Client: The target is a KOW domain-containing protein from Caudoviricetes, possibly just one domain of it: MTKFKTGDRVVVARGSNAKLGCKGEVTHYGSVQGTVFVLLDGDTPNNLRWFYEESLDLLVDTPETAPFNLCPKQLAVLEAATELSEARIKFEKALDALNNKQ

The starting antibody Fv is: VH: QVQLVQSGAEVKKPGASVKVSCKASGYTFTHYLIHWVRQAPGQGLEWMGTIRVPLGTPNYAQKFQGRVSMTRDTSTSTVYMELSSLRYEDTAVYYCARNRGNEDDEDERNETITLDYWGQGTLVTVSS VL: QSVLTQPASVSGSPGQSITISCTGTSSDNVRIQYVSWYQQHPGKAPKLMIYEDDERPSGVSSRFSGSKSGNTASLTISGLQAEDEADYYCFSELIDSGIVFGGGTKLTVL

The two are predicted to dock like this:
């Protein structure tokens, strides 16, 4: 008897640093024993990732999949990219000011 | 710097067994799955199975169930594939390959099935 | 034979682009998961060229690209060179068939 069934809402609770805290929906078990394919929130329906059963916890009382529910590390990367972009703009403005001084 | 170095070529008679070794270096051995793939002369690649290195848990292609055994020794960073009841059609080059993963994870990475580094291959000839 | 169907051979001239297809079986329940592509020169171990349908590992030329639409993955090689002459294999997991390689495609550069 398998730990999960198709449609179960899950969270990556351990075993994956890059995907830790990501939520998704179980689709099916993989060919490697004990592996589970999950459609992570924000992924396209044809882009499944697999996890070991022990890496996943069941989410009870969780509503349907939210298409734009970014994983914690994705959110961190987006924030860092924004900061990098802002720093580049600040540098370019400073360079322009220097060149206009005479 | 990632290397998978396999044991040398073998010649076996039908009905015998062969055990091929694959020594890993240049990465954290327990963080990655290892797969075994074979290729008969002039033929394509055939997936045989995989092993979860930390637990030693194998998963075999159905074709090889009952004839193949995959094991590992974490103290030497080595995986083994043993194929028994050899037939002439088992003549092939046998490869070990690492599944792409994340070095920073505490356990073997949950990844897509992707073979990023390969051993040099071991020719096994089954001949009378 | 393999449930991932590739053409047995393809050919092209230097500088041209070619595409190698990889199609899952016609079963309604069979979907190709993430596909990876491997190049193999005679007597050598395979080399990973594309993973996760369209990602290129470090050190692989940008002339190699991958895509997937429906149940068919494609490897495209642009600016064809003599060194690209090799066998090419797709690799994926299928719901009904498990983990499998495609039958392989021999690329000849004329």
């Amino acid at each position: 008897m398998t730990k999960f069934k198709t449609g179960d809402r899950v969270v990556v609770a351990r075993g994956s640093n890059a995907k830790l805290g990501c939520k998704g929906e179980v689709t099916h078990y993989g060919s490697v024993q004990g592996t589970v394919f999950v459609l992570l929130d924000g992924d396209t329906p044809n882009n499944l990732r697999w996890f070991y059963e022990e890496s996943l916890d069941l989410l009870v009382d969780t509503p349907e999949t939210a298409p734009f529910n970014l994983c914690p590390k994705q959110l961190a990367v987006l924030e860092a990219a924004t900061e990098l972009s802002e720093a580049r703009i600040k540098f370019e403005k400073a360079l322009d000011a220097l060149n206009n001084k005479q | 710097q990632v290397q998978l170095v396999q044991s040398g070529a073998e010649v076996k008679k039908p009905g015998a067994s062969v055990k091929v070794s694959c020594k890993a270096s240049g990465y954290t051995f327990t963080h990655y799955l290892i797969h075994w793939v074979r290729q008969a002369p002039g033929q394509g690649l055939e997936w045989m199975g995989t092993i979860r290195v930390p637990l030693g848990t194998p998963n075999y292609a159905q074709k090889f169930q009952g004839r193949v055994s995959m094991t590992r020794d974490t103290s030497t960073s080595t995986v083994y594939m043993e194929l028994s009841s050899l037939r002439y059609e088992d003549t092939a080059v046998y490869y070990c390959a690492r599944n792409r993963g994340n070095e920073d994870d505490e356990d073997e990475r949950n990844e897509t099935i992707t073979l990023d580094y390969w051993g040099q291959g071991t020719l096994v000839t089954v001949s009378s | 034979q393999s449930v991932l169907t590739q053409p047995a051979s393809v050919s092209g001239s230097p500088g041209q682009s070619i595409t190698i297809s990889c199609t899952g079986t016609s079963s309604d329940n069979v979907r190709i998961q993430y596909v990876s592509w491997y190049q193999q020169h005679p007597g050598k171990a395979p080399k990973l060229m594309i993973y996760e349908d369209d990602e290129r590992p470090s050190g692989v030329s940008s002339r190699f690209s991958g895509s997937k639409s429906g149940n068919t993955a494609s490897l495209t090689i642009s600016g064809l060179q003599a060194e690209d002459e090799a066998d090419y294999y797709c690799f994926s997991e299928l719901i009904d068939s498990g983990i499998v390689f495609g039958g392989g495609t021999k690329l000849t550069v004329l």

Where do they meet?

Consultant: On target strands carrying His28, Phe37 and Arg49 to Tyr52, the loops around Ser16, Val32 and Asn47, and helical Glu54 and Ser55. Numbering is sequential along each chain. I label antibody residues heavy or light, and the rest are the target's. Every structure and outcome here comes from computation, with no laboratory measurement behind it. Each mutant is made from the best design so far, the reference, and compared with it.

Client: Does light Gln33 to Asn favour binding or disfavour it?

Consultant: Favours it, by prediction, so this mutant becomes the reference. In CDR-L1, the glutamine rests against Phe37. The asparagine instead lies against Leu48 and hydrogen-bonds to its backbone, while new bonds to Asn46 and Asn47 appear elsewhere. The shorter amide seems better placed to engage that loop.

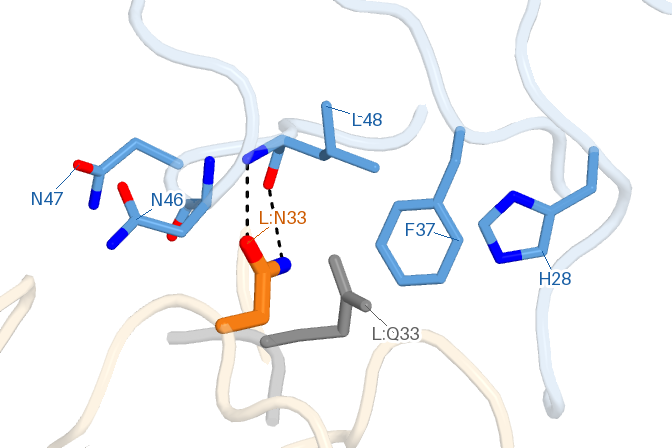
Light Gln33 to Asn, with the old side chain gray, the new one orange, and target residues including Phe37 and Leu48 blue. Only one of the repeated predictions is pictured each time, with dashes for its possible hydrogen bonds; the text goes by what most predictions agree on, which may be fewer bonds.

Client: Up, down or flat: binding after heavy Leu33 to Arg?

Consultant: Down, in the model. This CDR-H1 leucine sits against Val32 and Trp50, whereas arginine only grazes Trp50 and Tyr52. Heavy Glu111 also loses its bonds to Arg49 and Trp50. A long, charged side chain probably suits this hydrophobic patch poorly.

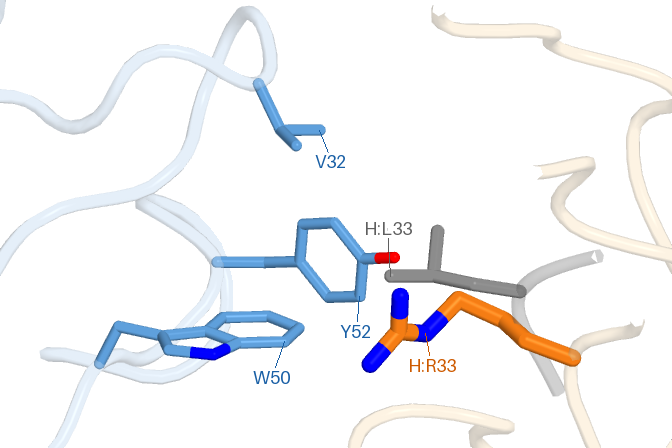
Heavy Leu33 to Arg, with target Val32, Trp50 and Tyr52.

Client: Does heavy Thr50 to Tyr bring stronger binding than the reference?

Consultant: No, predicted binding weakens. Both residues touch Val32 from CDR-H2, but with tyrosine, heavy Arg52 loses its salt bridge to Glu54 and heavy Asn59 its bond to Gln33. The ring may be too bulky, displacing its neighbours.

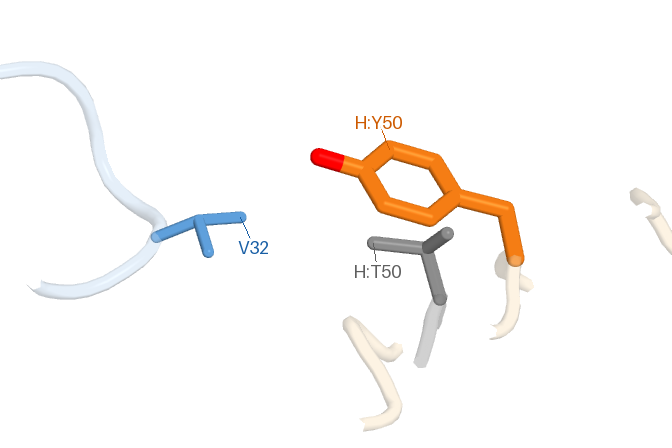
Heavy Thr50 to Tyr, beside target Val32.

Client: What would you expect heavy Asn110 to Tyr to do?

Consultant: Probably weaken binding. In CDR-H3, the asparagine contacts Trp50, and tyrosine extends that to Phe51 and Tyr52. The contacts don't explain the decline, and touching more of the target is evidently no guarantee.

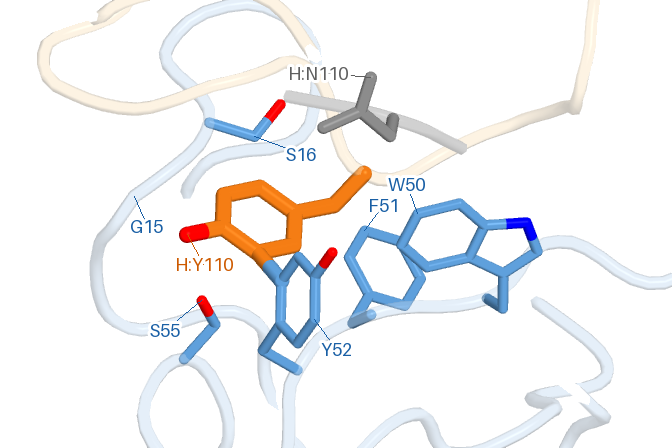
Heavy Asn110 to Tyr, with target Trp50, Phe51 and Tyr52.

Client: Is heavy Asn110 to Ala with light Tyr34 to Asn likely to be harmful?

Consultant: Yes, the predicted harm is large. The alanine still meets Trp50. In CDR-L1, the tyrosine covers Asn47, Leu48 and Arg49, while asparagine hydrogen-bonds to the first two and leaves Arg49. Those bonds may be poor compensation for a broad ring, though either mutation could be responsible.

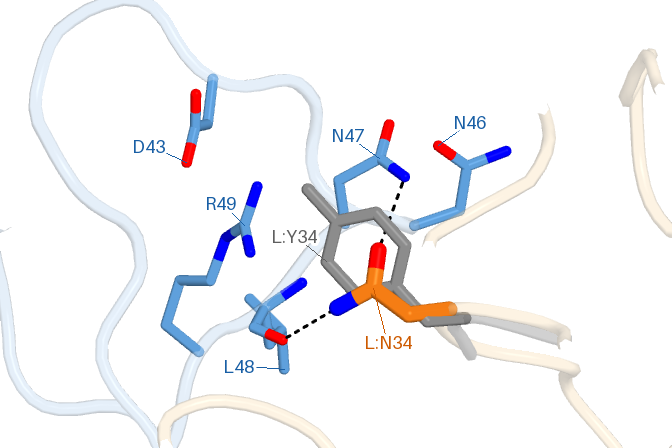
Light Tyr34 to Asn, with target Asn47, Leu48 and Arg49.

Client: Do heavy Asn59 to Tyr and light Tyr34 to Thr favour binding?

Consultant: They are predicted to disfavour it strongly. In the reference, heavy Asn59 of CDR-H2 touches Val32 and bonds to the Gln33 backbone, and light Tyr34 covers Asn47 to Arg49. The mutant has no reliable modelled placement, so I can't describe new contacts or divide the blame.

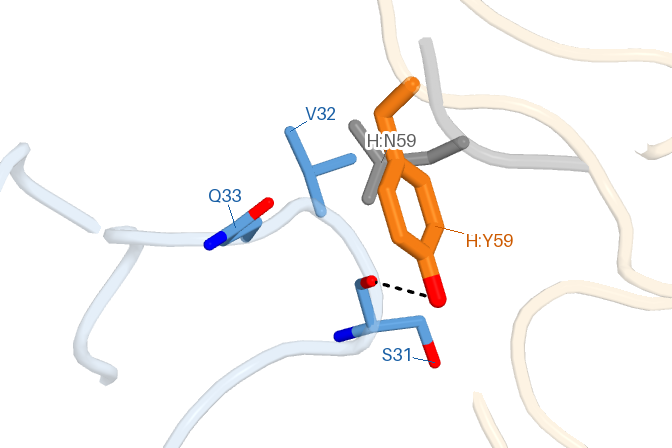
Heavy Asn59 to Tyr, with target Ser31, Val32 and Gln33.

Client: Up, down or flat after heavy Thr57 to Arg, heavy Asn110 to Tyr and light Tyr34 to Phe?

Consultant: Down, as computed. The threonine in CDR-H2 touches Gln33, but arginine finds no lasting partner. Heavy Tyr110 stays on Trp50, and light Phe34 keeps the ring's contacts. Heavy Tyr110 is unfavourable alone, so this result need not count against the phenylalanine.

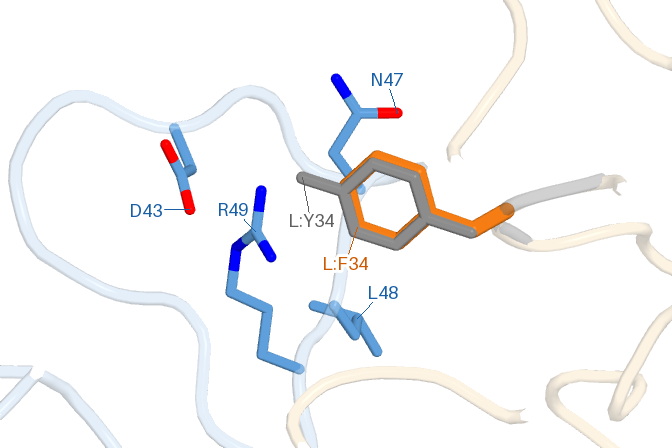
Light Tyr34 to Phe, with target Asn47, Leu48 and Arg49.

Client: Do heavy Asp105 to Glu, light Glu52 to Phe and light Glu93 to Gly strengthen binding?

Consultant: No, predicted binding weakens sharply, and the model cannot place the mutant with confidence. In the reference, heavy Asp105 bonds to the Asn17 backbone, light Glu52 pairs with Arg49, and light Glu93 bonds to Ser31 and Trp50. Disturbing three polar anchors is a plausible cause, but their separate importance is unknown.

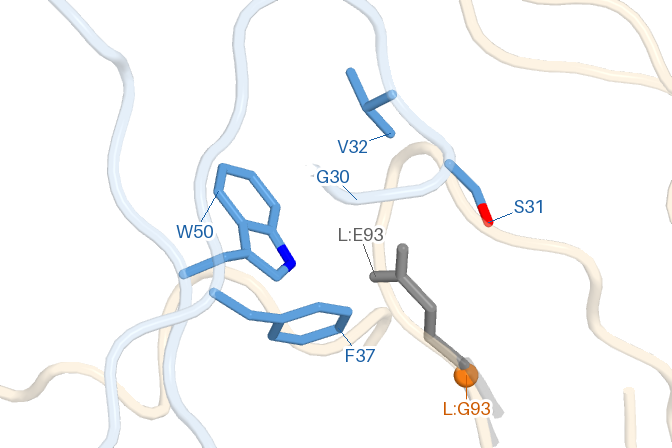
Light Glu93 to Gly, laid onto the earlier design's pose, with target Ser31, Phe37 and Trp50.

Client: What do you expect from heavy Glu108 to Asp, light Tyr34 to His and light Ile95 to Arg?

Consultant: Probably no change in binding. The shorter acid gives up a hydrogen bond to Tyr52. The histidine concentrates on Asn47, bonding to its backbone. In CDR-L3, arginine lies against His28, replacing the isoleucine's backbone bond to His28 and contact with Leu48. These changes are either tolerated or offset one another.

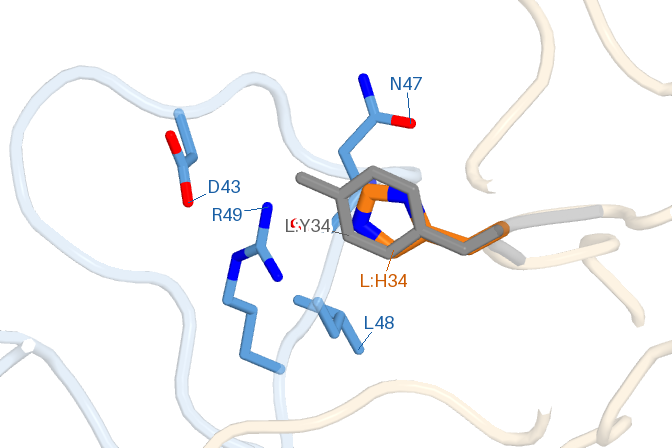
Light Tyr34 to His, with target Asn47, Leu48 and Arg49.

Client: Is heavy Asp107 to Tyr with heavy Arg109 to Ser likely to be harmful?

Consultant: No, likely beneficial by prediction, and this becomes the reference. Both original CDR-H3 residues make little steady contact. The tyrosine now spreads over Arg14, Gly15 and Glu54, and the serine touches Ser16 and bonds to the Gly15 backbone. A ring and a small polar residue may fit this loop more closely, though the credit belongs to the pair.

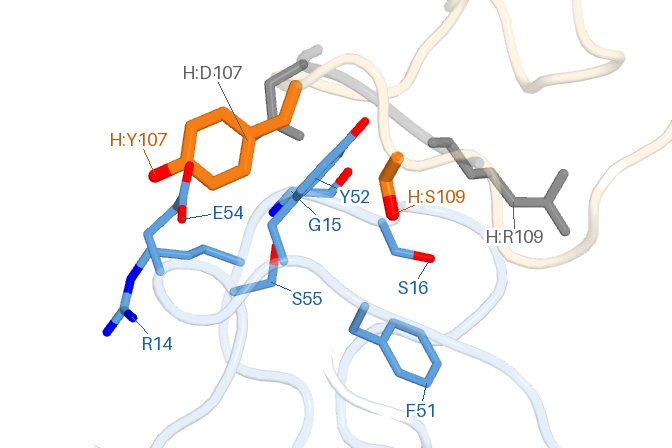
Heavy Asp107 to Tyr and heavy Arg109 to Ser, with target Arg14, Gly15, Ser16 and Glu54.

Client: Do heavy Asn110 to Tyr, heavy Glu111 to Asp and light Glu93 to Gln favour binding or disfavour it?

Consultant: Neither, the model suggests. The tyrosine adds bonds to Tyr52 and Ser55. The aspartate keeps the Arg49 salt bridge but loses the bonds to Ser16 and Trp50, and the glutamine keeps Phe37 and Trp50 but loses Ser31. Gains and losses may cancel.

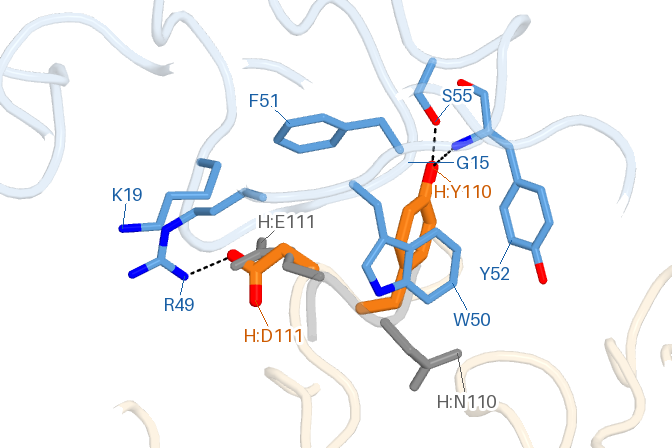
Heavy Glu111 to Asp and heavy Asn110 to Tyr, with target Arg49, Trp50, Tyr52 and Ser55.

Client: Up, down or flat after heavy Thr50 to Trp and light Ile95 to Val?

Consultant: Far down, by prediction. The threonine hardly reaches Val32, while tryptophan presses on Val32, Thr35 and Trp50. The valine touches His28 but loses Asn46 and Leu48, and heavy Glu111 loses its Arg49 salt bridge. Crowding at heavy 50 would fit the earlier tyrosine result, though the valine may contribute.

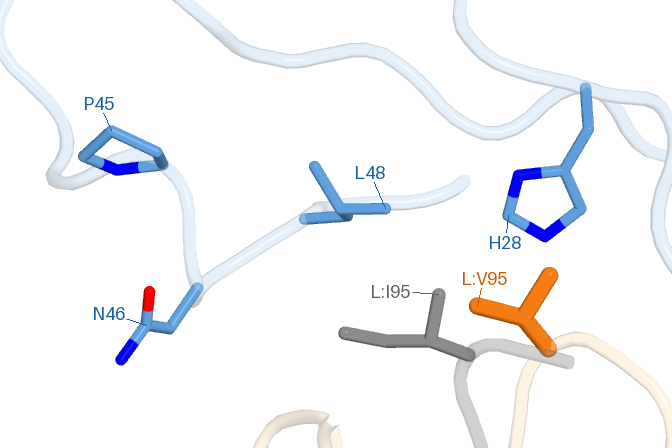
Light Ile95 to Val, with target His28, Asn46 and Leu48.

Client: Does heavy Glu111 to Trp bring stronger binding?

Consultant: No, modelled binding weakens. This CDR-H3 glutamate pairs with Arg49, bonds to Ser16 and lies against Lys19 and Phe51. Tryptophan keeps the backbone bond to Trp50 and touches Asn17 and Arg49, but cannot form a salt bridge. With two basic target residues close by, an acid appears the better match.

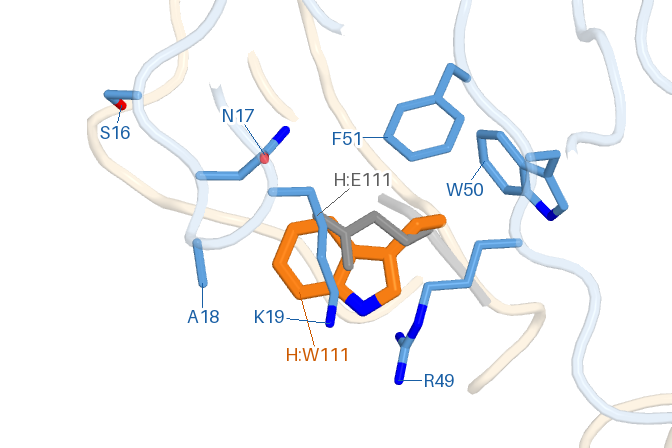
Heavy Glu111 to Trp, with target Ser16, Lys19, Arg49 and Trp50.

Client: What would you expect heavy Glu108 to Ile to do?

Consultant: Probably nothing to binding. Both side chains lean on Tyr52 from CDR-H3, so the charge seems dispensable here.

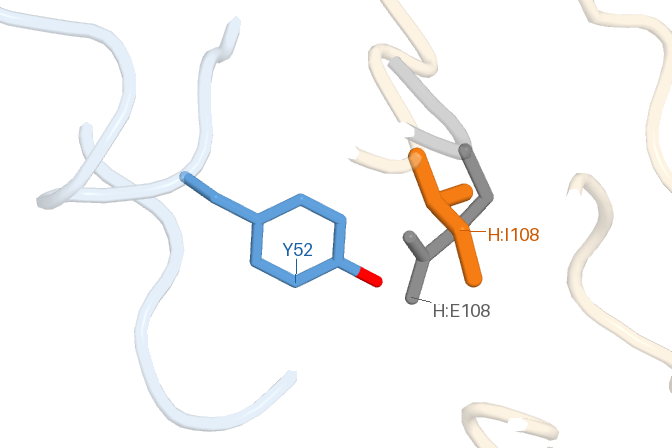
Heavy Glu108 to Ile, beside target Tyr52.

Client: Is light Asn33 to Gly with light Gly98 to Gln likely to be harmful?

Consultant: Yes, severely so in the model. Light 33 loses its hold on Leu48, and light 98, in CDR-L3, loses its backbone bond to Ser31. Neither replacement makes a stable contact. Removing the amide could matter, as could putting a side chain where glycine allows a close approach.

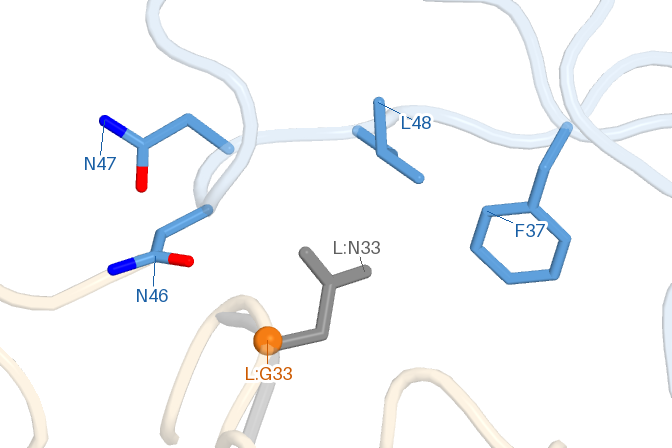
Light Asn33 to Gly, with target Phe37, Asn47 and Leu48.

Client: Does heavy Glu108 to Ser favour binding or disfavour it?

Consultant: Neither, it seems from the prediction. Serine scarcely reaches Tyr52, which suggests that even the glutamate's packing there adds little.

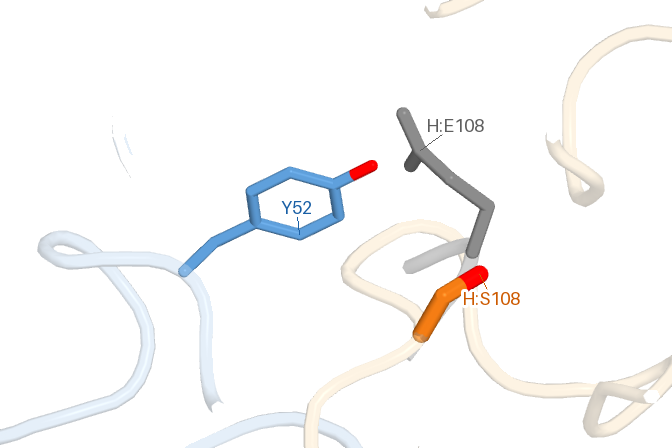
Heavy Glu108 to Ser, beside target Tyr52.

Client: Up, down or flat after heavy Asn110 to His, light Tyr34 to Phe and light Asp53 to Asn?

Consultant: Up, as computed, making this the reference. The histidine stays on Trp50. The phenylalanine covers Asn47 to Arg49 without the tyrosine's hydrogen bond to Arg49. Light Asn53, in CDR-L2, keeps the bond to Asn47, and framework light Lys68 adds another. A better fit around Asn47 is possible, but no single mutation can take the credit.

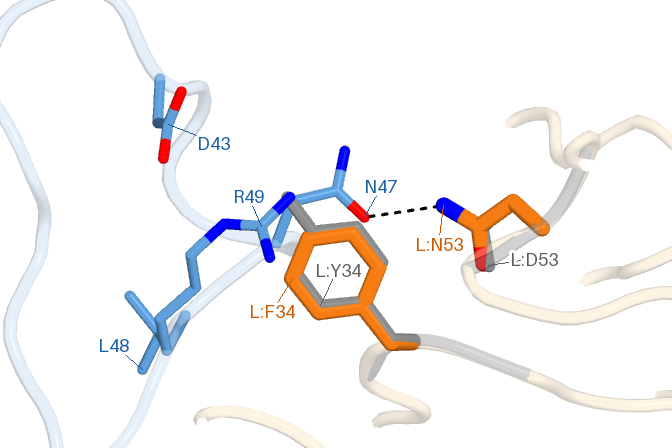
Light Tyr34 to Phe and light Asp53 to Asn, with target Asp43, Asn47, Leu48 and Arg49.

Client: Do heavy Pro58 to Ala and heavy Tyr107 to Glu bring stronger binding?

Consultant: No, predicted binding roughly matches the reference. Heavy 58, in CDR-H2, has no steady contact either way. The glutamate keeps Gly15 but gives up the tyrosine's contacts with Tyr52, Glu54 and Ser55, so the ring may matter less than its reach suggests.

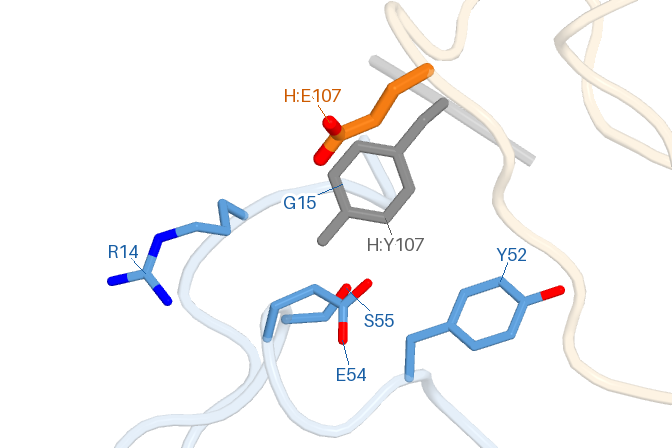
Heavy Tyr107 to Glu, with target Gly15, Tyr52, Glu54 and Ser55.

Client: Which design comes out best overall?

Consultant: The one carrying heavy Asp107 to Tyr, Arg109 to Ser and Asn110 to His, with light Gln33 to Asn, Tyr34 to Phe and Asp53 to Asn. It is predicted to bind far better than the starting antibody, with a confidently modelled interface.

Its sequence is: VH: QVQLVQSGAEVKKPGASVKVSCKASGYTFTHYLIHWVRQAPGQGLEWMGTIRVPLGTPNYAQKFQGRVSMTRDTSTSTVYMELSSLRYEDTAVYYCARNRGNEDDEYESHETITLDYWGQGTLVTVSS VL: QSVLTQPASVSGSPGQSITISCTGTSSDNVRINFVSWYQQHPGKAPKLMIYENDERPSGVSSRFSGSKSGNTASLTISGLQAEDEADYYCFSELIDSGIVFGGGTKLTVL

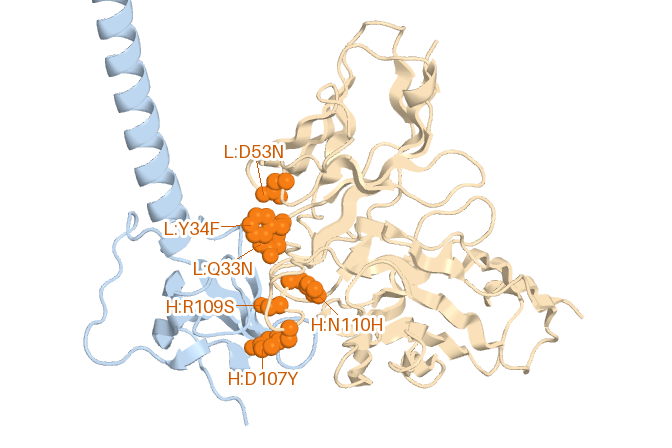
The whole final complex, with the target pale blue, the antibody pale orange and side chains that differ from the start as orange spheres.

Client: So what does this target want from a binder?

Consultant: The predictions favour hydrophobic cover for Trp50, as from heavy Leu33 and heavy Ile113, and acids facing Arg49, at heavy 111 and probably light 52. Along Asn47 and Leu48 they favour the short amide of light Asn33 and, less certainly, a ring at light 34 and a hydrogen-bonding partner at light 53.

Heavy Tyr107 with heavy Ser109 suits the Gly15 loop, although the tyrosine appears replaceable, and heavy 108 accepts varied side chains. Heavy His110 is supported only in combination. Heavy Asn59, light Glu93 and light Gly98 hold the Ser31 to Gln33 loop, but none is changed alone, so keeping them is a precaution.

The predictions argue against arginine at heavy 33, large aromatics at heavy 50, tyrosine as a lone change at heavy 110, and trading the acid at heavy 111 for bulk.